Scientist: The target is a Sphingomonadales protein annotated as containing an Activator of Hsp90 ATPase homologue 1/2-like C-terminal domain. Its sequence is: MTDPAAVHGNFTIKRRYPATPAKVFAACADPAIKKTWYAESDTHEIKAFESDFRVGGAERLTYLFGPDTPFPGVELTNEGVFHDIVDGRRIIISSRMGIAGRPISVALETMEVAEADGGTDLTCTFQGVFFEGSDGRAMREQGWSDLLDRLGRLLVG

The starting design is a 66-residue minibinder: SSEADEKEKKAMQADLSEAESMIKNGASKEEVKKRYDEIVEKFSGSKNYDVWELLAVMAAIIAEMP

This is the structural model for those sequences.
């Protein structure tokens, strides 16, 4: 049996949204809003999305892949804990992601919101460790980039 | 997402279904990994969130193979 080394991977994504800092922050803080851009997809059904938005609170997401995918019934989980919240400015959460019961990553994720000319700058910083069977840094960054574009579409709609 | 995004997702799903069929038909981990790497390369420039999720699931399945 081989124990492959855990691989570190970090990235930062910046976006400017034509929305107020309060609106952008609320989209990251309010579970009902976050669910719409962060969790919903045509590929899977959300089994659970729960967020206790306070320092020490848990955030849990469970997906089930649908029958029209190659992986019907496969479960993806993301289990997180909020470590820092500065109202209107910053959210730091740690997370552990798993697929089919296999842990694939552990990460620290920081969302920072700042007023900018014409709207709000959001900075998403991901600092993670990826295990065997994970998507890895490059794919995770592409996934986050798409999620933040979805957030942008939500904020203008 | 756009019509192009949906077409890309369907193409990815078809390729991944082929890889899963290889597993069902007894292909080795090495054979499945090779096909997976080809799929990853084909879609490496994608910005479609659903593409990322599907690739991640297959990676986990391959990692569990003996």
């Amino acid at each position: 049996m081989t124990d492959p080394a855990a691989v570190h991977g970090n990235f930062t994504i910046k976006r400017r949204y034509p929305a107020t800092p309060a609106k952008v922050f609320a989209a990251c803080a309010d579970p009902a809003i976050k669910k719409t851009w962060y969790a919903e997809s045509d590929t899977h059904e959300i089994k659970a999305f729960e967020s206790d938005f306070r320092v020490g609170g848990a955030e849990r997401l469970t997906y089930l892949f649908g029958p029209d995918t190659p992986f019907p019934g496969v479960e993806l989980t993301n289990e997180g804990v909020f470590h820092d919240i500065v109202d209107g400015r910053r959210i730091i959460i740690s997370s552990r992601m798993g697929i089919a019961g296999r842990p694939i990553s552990v990460a620290l994720e920081t969302m920072e919101v700042a007023e900018a000319d014409g709207g709000t700058d959001l900075t998403c910083t991901f600092q993670g460790v990826f295990f065997e069977g994970s998507d890895g840094r490059a794919m995770r960054e592409q996934g986050w980039s798409d999620l933040l574009d979805r957030l942008g579409r939500l904020l203008v709609g | 997402s756009s019509e192009a995004d949906e077409k890309e997702k369907k193409a990815m799903q078809a390729d991944l279904s082929e890889a899963e069929s290889m597993i069902k038909n007894g292909a080795s981990k090495e054979e499945v990994k090779k096909r997976y790497d080809e799929i990853v390369e084909k879609f490496s420039g994608s910005k479609n969130y659903d593409v990322w999720e599907l690739l991640a699931v297959m990676a986990a399945i391959i990692a569990e193979m003996p």

Where do the two meet?

Colleague: Mostly along the binder's third helix, which lies against the target's hydrophobic F65, F71, I99 and M139. Around them are polar target residues, including S41, T43, H44, R102 and D146. The structures and outcomes are all computed rather than measured, with each effect coming from a comparison of how predicted interfaces score.

Scientist: Take that design as the template, meaning the best so far. What does E20D/A63E do?

Colleague: Binder E20, in helix 1, grazes target P70 and F71, while A63, in helix 3, rests against target R102. The mutant ranks worse and has no reliable placement. Glutamate near arginine might suggest a salt bridge, but nothing here shows one, and either mutation could be responsible.

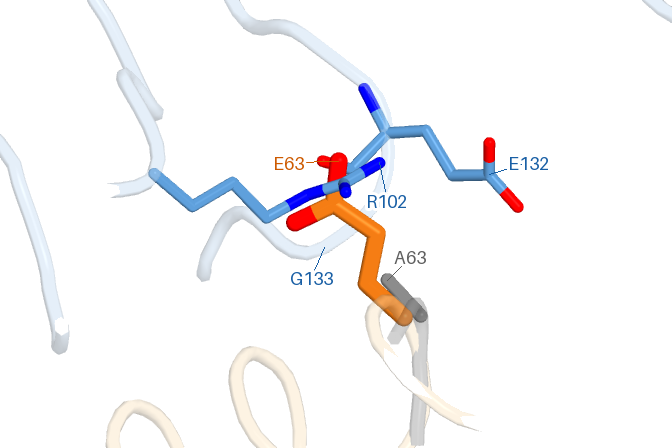
A63E, laid onto the template's pose near target R102, E132 and G133, with the old side chain gray, the new one orange and target residues blue. Dashes in these pictures mark polar contacts in a single prediction; only those that persist from model to model count as bonds in the text.

Scientist: How about S46V/I61D?

Colleague: Binder S46 sits in a loop at the edge of target Q142, and I61, in helix 3, leans on target F71. The calculation disfavors the pair and leaves the binding mode uncertain. A plausible cost is putting a carboxylate, which needs water or a polar partner, beside an aromatic ring.

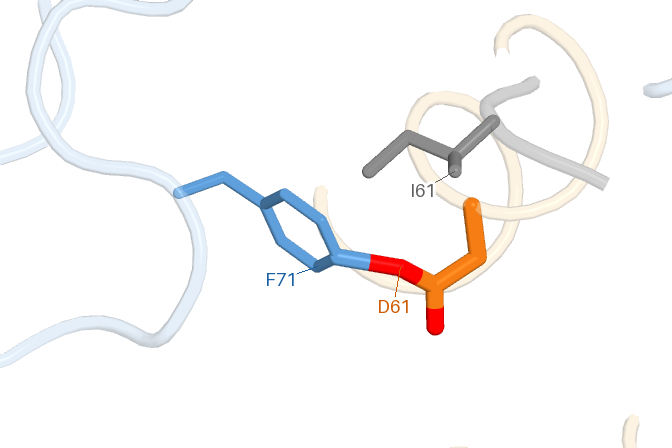
Binder mutation I61D beside target F71.

Scientist: And D50H/V57I, both in helix 3?

Colleague: Binder D50 hydrogen-bonds to target S41 and T43, and V57 nestles among target F65, F71, V74 and I99. This mutant is predicted to bind worse, with no trustworthy pose. Histidine may spoil the hydrogen bonds, or isoleucine may overfill a snug pocket.

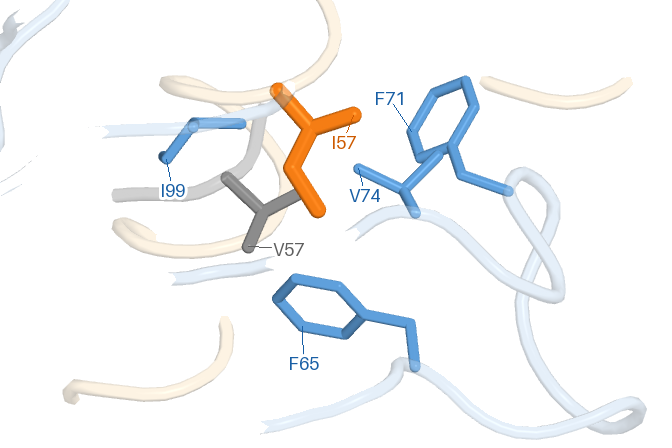
Binder mutation V57I among target F65, F71, V74 and I99.

Scientist: What happens with S46Q alone?

Colleague: That loop serine only skims target Q142. The mutation is predicted to be tolerated, ranking about level, so the template stays. Glutamine finds no lasting partner, and binder Y49 and A63 lose touch with target L147 and R102, respectively. Position 46 probably contributes little directly.

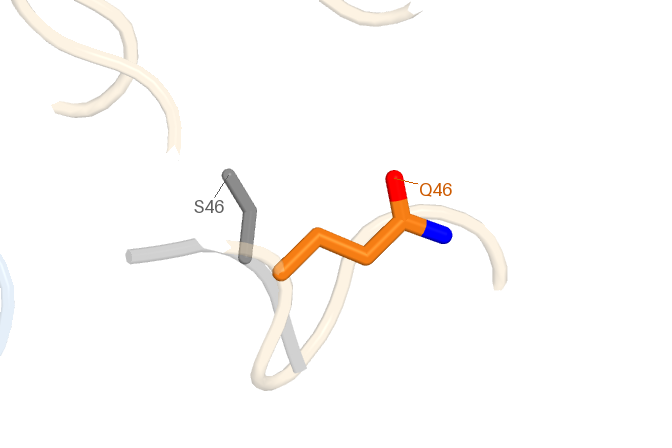
Binder mutation S46Q, with no target residue close enough to draw.

Scientist: What about A59R?

Colleague: Binder A59, in helix 3, lies against target G133. The mutant is strongly favored by the calculation and becomes the template. Arginine reaches target S134 and hydrogen-bonds to the backbone of target D135. Binder W52 also gains a hydrogen bond to target D146, though some contacts elsewhere lapse. A long hydrogen-bond donor probably suits this target loop because it can reach backbone that alanine cannot engage.

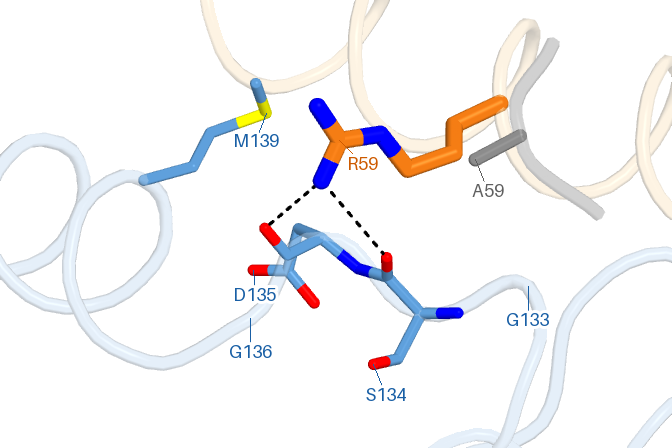
Binder mutation A59R with target G133, S134, D135 and M139.

Scientist: With R59 in place, how does W52F fare?

Colleague: In this template, binder W52 in helix 3 contacts target M139 and Q142 and donates that bond to D146. The mutant ranks far worse, and its position on the target is unresolved. Phenylalanine is still aromatic, but it is smaller and lacks the ring NH, so tryptophan's bulk, its hydrogen bond or both appear to matter.

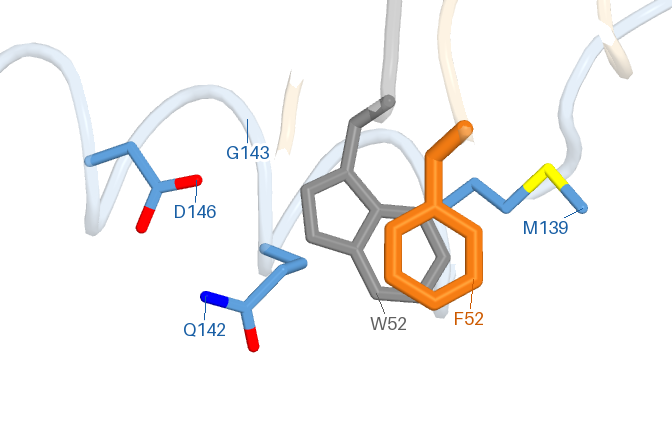
Binder mutation W52F near target M139, Q142, G143 and D146.

Scientist: Suppose two helix 3 residues trade places, as L54M/M58L?

Colleague: Binder L54 touches target T43, T69 and F71, and binder M58 shares that F71 ring. The swap is predicted to be very damaging, and no dependable complex emerges. Since the composition is unchanged, the shape at each position probably counts as well as hydrophobicity.

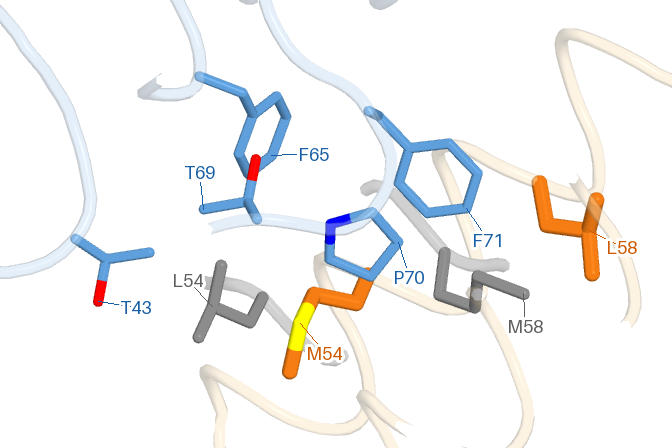
Binder mutations L54M/M58L with target T43, F65, T69, P70 and F71.

Scientist: And L54M/M58I?

Colleague: It replaces the same two neighbors of target F71 and is far inferior by the score. The binder shifts, with M54 meeting target P70 and F71, I58 meeting F71, and binder Y49 leaving target G143 and L147. L54M is common to both mutants, which makes it a suspect, but both also remove M58.

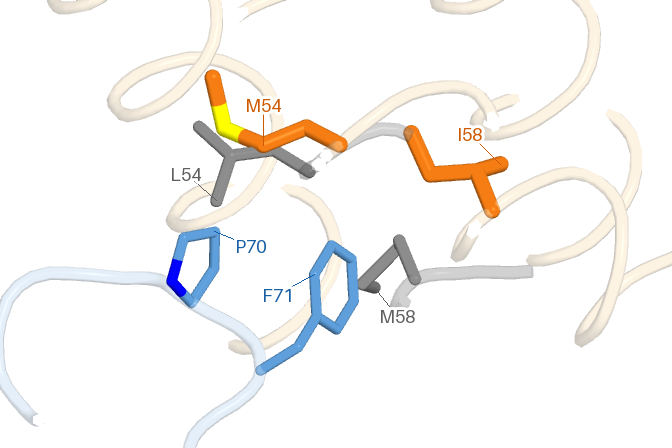
L54M/M58I near target P70 and F71, with the old binder laid onto the new pose.

Scientist: What does Q13F/E64M give?

Colleague: Binder Q13, in helix 1, hydrogen-bonds to the backbone of target D68, and E64, in helix 3, forms a salt bridge with target R102. The ranking is essentially unchanged, and the template stays. Phenylalanine lies against target T43, T69 and P70, and methionine against target A100 and R102. New nonpolar contact may offset the lost polar bonds, or neither position may matter much.

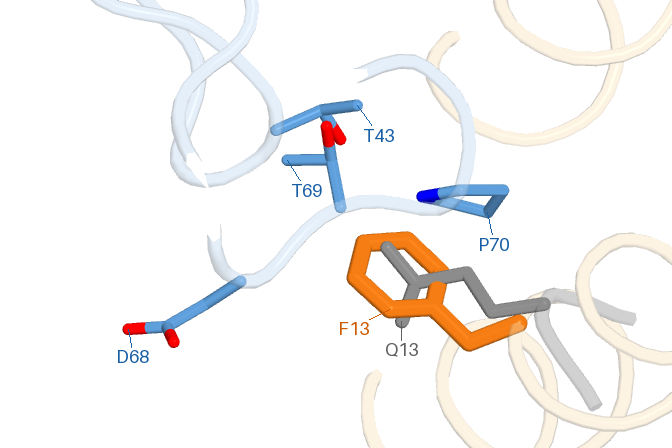
Binder mutation Q13F beside target T43, D68, T69 and P70.

Scientist: How about E53K/L54P?

Colleague: Binder E53 hydrogen-bonds to target H44 and contacts target F65, while L54 sits against target T43, T69 and F71. The calculation heavily disfavors this mutant and cannot place it with confidence. Proline probably distorts helix 3, since it lacks the backbone NH a helix uses, and the charge reversal may add to the cost.

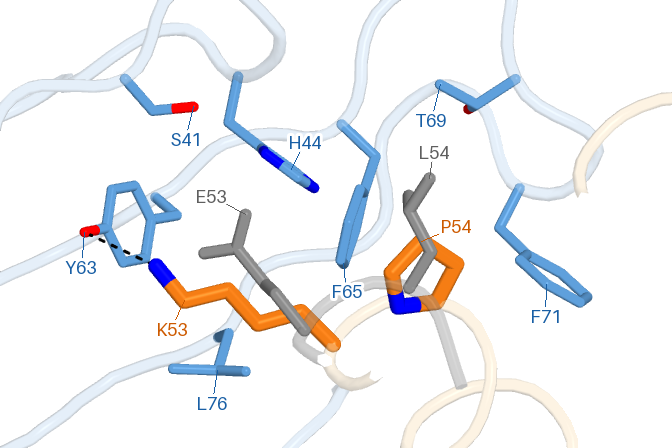
Binder mutations E53K/L54P with target H44, Y63, F65, T69 and F71.

Scientist: And D5E/K9L, in helix 1?

Colleague: Binder D5 has no consistent partner, and K9 just brushes target D42 and T43. The pair is predicted to be advantageous and joins R59 in the template. Leucine settles against target T43, while glutamate grazes target R153. Binder N48 gains a hydrogen bond to target R150, and binder D50 gains one to the backbone of target D42, despite bringing like charges close. Leucine may seat this edge better, though its effect is not separated from that of D5E.

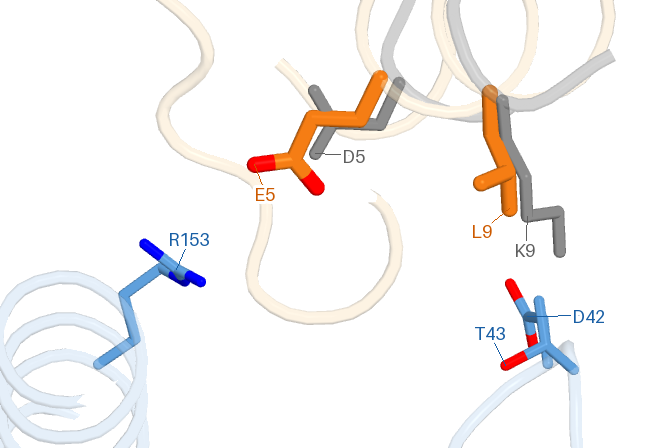
Binder mutations D5E/K9L near target D42, T43 and R153.

Scientist: What comes of L16Q/L55F?

Colleague: Binder L16, in helix 1, contacts target P70, and L55, in helix 3, contacts target M139. The mutant is predicted to bind much worse, with no credible arrangement to inspect. Glutamine may weaken a hydrophobic patch, or the rigid phenylalanine may crowd its neighbors.

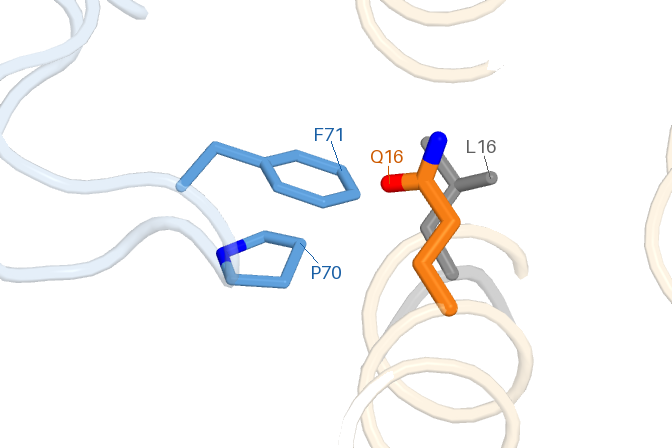
Binder mutation L16Q beside target P70 and F71.

Scientist: And Y36W/D50L?

Colleague: Binder Y36, in helix 2, hardly reaches target M139. Binder D50 now has hydrogen bonds to target S41 and the D42 backbone, plus a salt bridge to target R150. The mutant ranks worse, and the pose moves. Tryptophan meets target E132 and G133, while leucine only skims target H44. Losing aspartate's polar network is a likely cause, consistent with the D50H mutant, although neither changes position 50 alone.

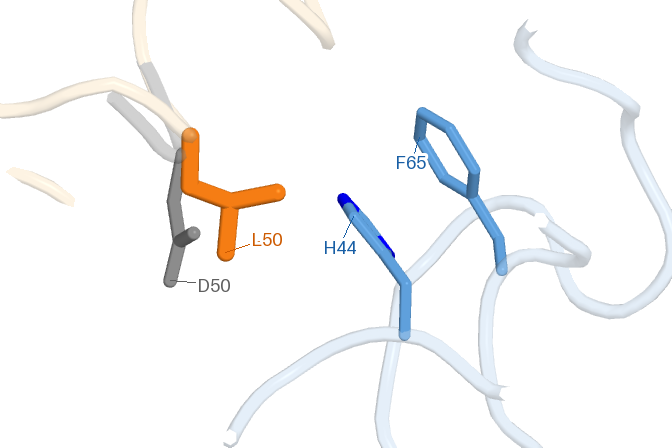
D50L near target H44 and F65, with the old binder laid onto the new pose.

Scientist: What about E6K/E20V, in helix 1?

Colleague: Binder E6 holds no steady contact in this template, and E20 is at the fringe of target P70. The mutant is superior by the score, so both mutations carry forward. Valine rests on target F71, and lysine lightly touches target D42. Binder L16 also regains target F71, and binder E53 reaches target L76. More hydrophobic cover for F71 may help, as may a positive charge near D42.

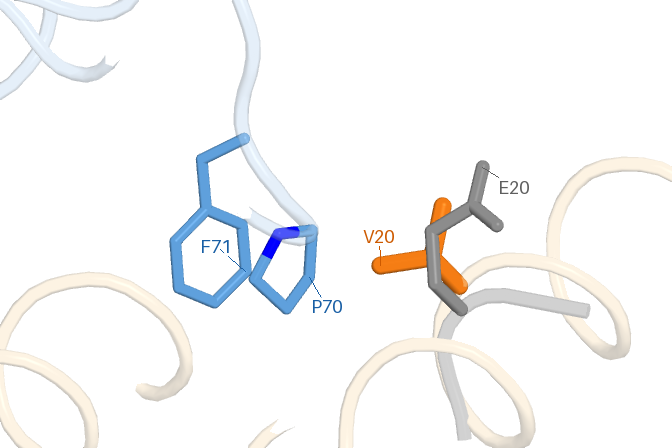
Binder mutation E20V beside target P70 and F71.

Scientist: How does L9F do on that template?

Colleague: Binder L9 lies against target T43. Its replacement is predicted to be highly damaging. Phenylalanine still contacts T43, but binder S1 and N48 lose hydrogen bonds to target D42 and D146, respectively. The larger ring may disturb the seating, though the contacts do not fully explain so large a drop.

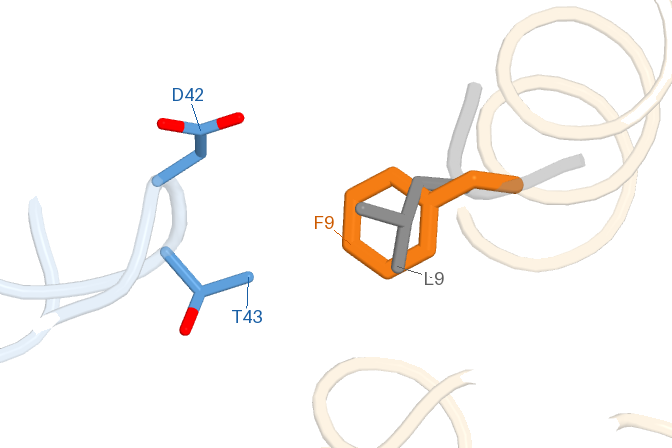
Binder mutation L9F near target D42 and T43.

Scientist: And Q13I/E64L?

Colleague: Binder Q13 now rests on target P70, and E64 retains its salt bridge with target R102. The calculation finds little difference, leaving the template as it is. Isoleucine and leucine touch those same partners, while binder V20 trades target F71 for P70. As with Q13F/E64M, these positions seem permissive.

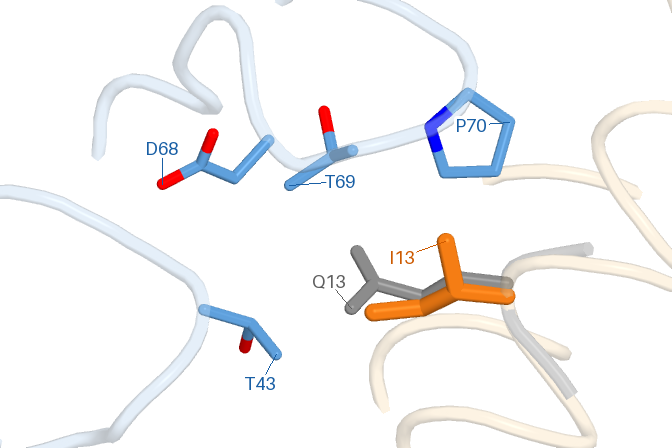
Binder mutation Q13I beside target T43, D68, T69 and P70.

Scientist: What does E53Q/R59A do?

Colleague: Binder E53 bonds to target H44 and contacts target F65 and L76, while R59 lies along target G133 and S134. This pair is disfavored by the calculation. Glutamine keeps the H44 hydrogen bond, but alanine scarcely reaches the loop. Given the effect of A59R alone, losing arginine is the likelier cause, though E53Q may contribute.

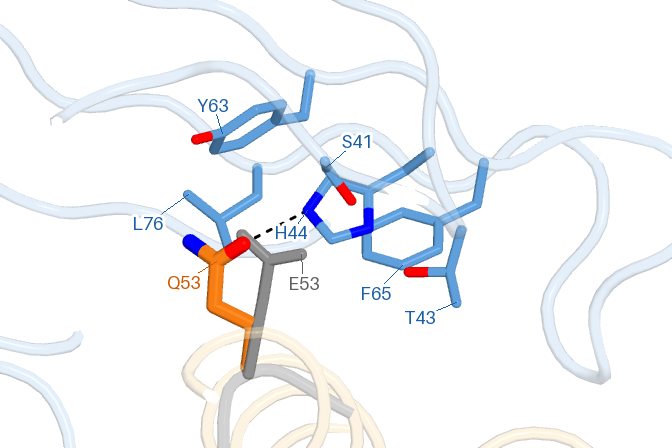
Binder mutation E53Q with target H44, Y63, F65 and L76.

Scientist: And A60L?

Colleague: Binder A60, in helix 3, touches target I99 and shares a backbone-to-backbone hydrogen bond with target G133. The mutant ranks worse. Leucine contacts target I99, R102 and G133, but the backbone bond is gone, and binder R59 loses contact with G133. The extra bulk probably holds the helix away from the target loop.

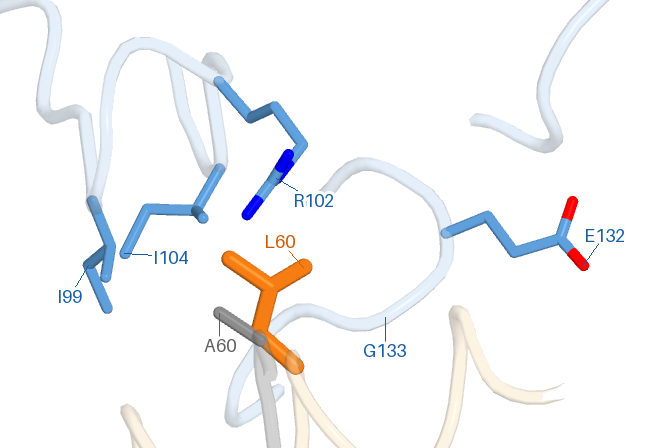
Binder mutation A60L among target I99, R102, I104 and G133.

Scientist: Which design comes out best overall?

Colleague: The one carrying D5E/E6K/K9L/E20V/A59R, which ranks far better than the start and has a confidently predicted interface. Its sequence is: SSEAEKKELKAMQADLSEAVSMIKNGASKEEVKKRYDEIVEKFSGSKNYDVWELLAVMRAIIAEMP

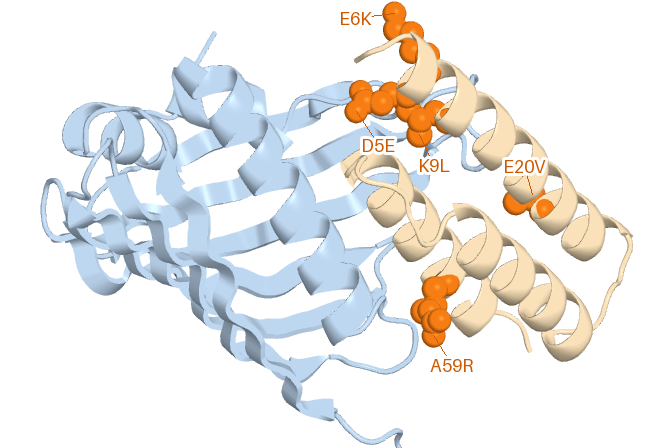
The whole final complex, with the target pale blue, the binder pale orange and side chains that differ from the start as orange spheres.

Scientist: So what does this target want from a binder?

Colleague: The predictions favor a helix 3 with closely fitted hydrophobic side chains, namely binder L54, V57, M58 and I61, around target F71. They favor tryptophan at binder position 52, lying on target M139 and bonding to D146, arginine at 59 along the target's G133 loop, and a small residue at 60 so the backbones can meet. Single mutations support those three choices, as well as leucine over phenylalanine at binder position 9.

Paired mutations give less certain support for aspartate at binder position 50, facing target S41 and R150, a hydrogen-bonding partner for target H44 at 53, and aliphatic residues at 16 and 20 beside target P70 and F71. Binder positions 13 and 64 accept hydrophobic replacements, and 46 accepts glutamine. The calculation argues against extra bulk at 9 or 60, a smaller ring at 52 and reshaping the 54 and 58 pair, and probably against a charge at 61 or proline within helix 3.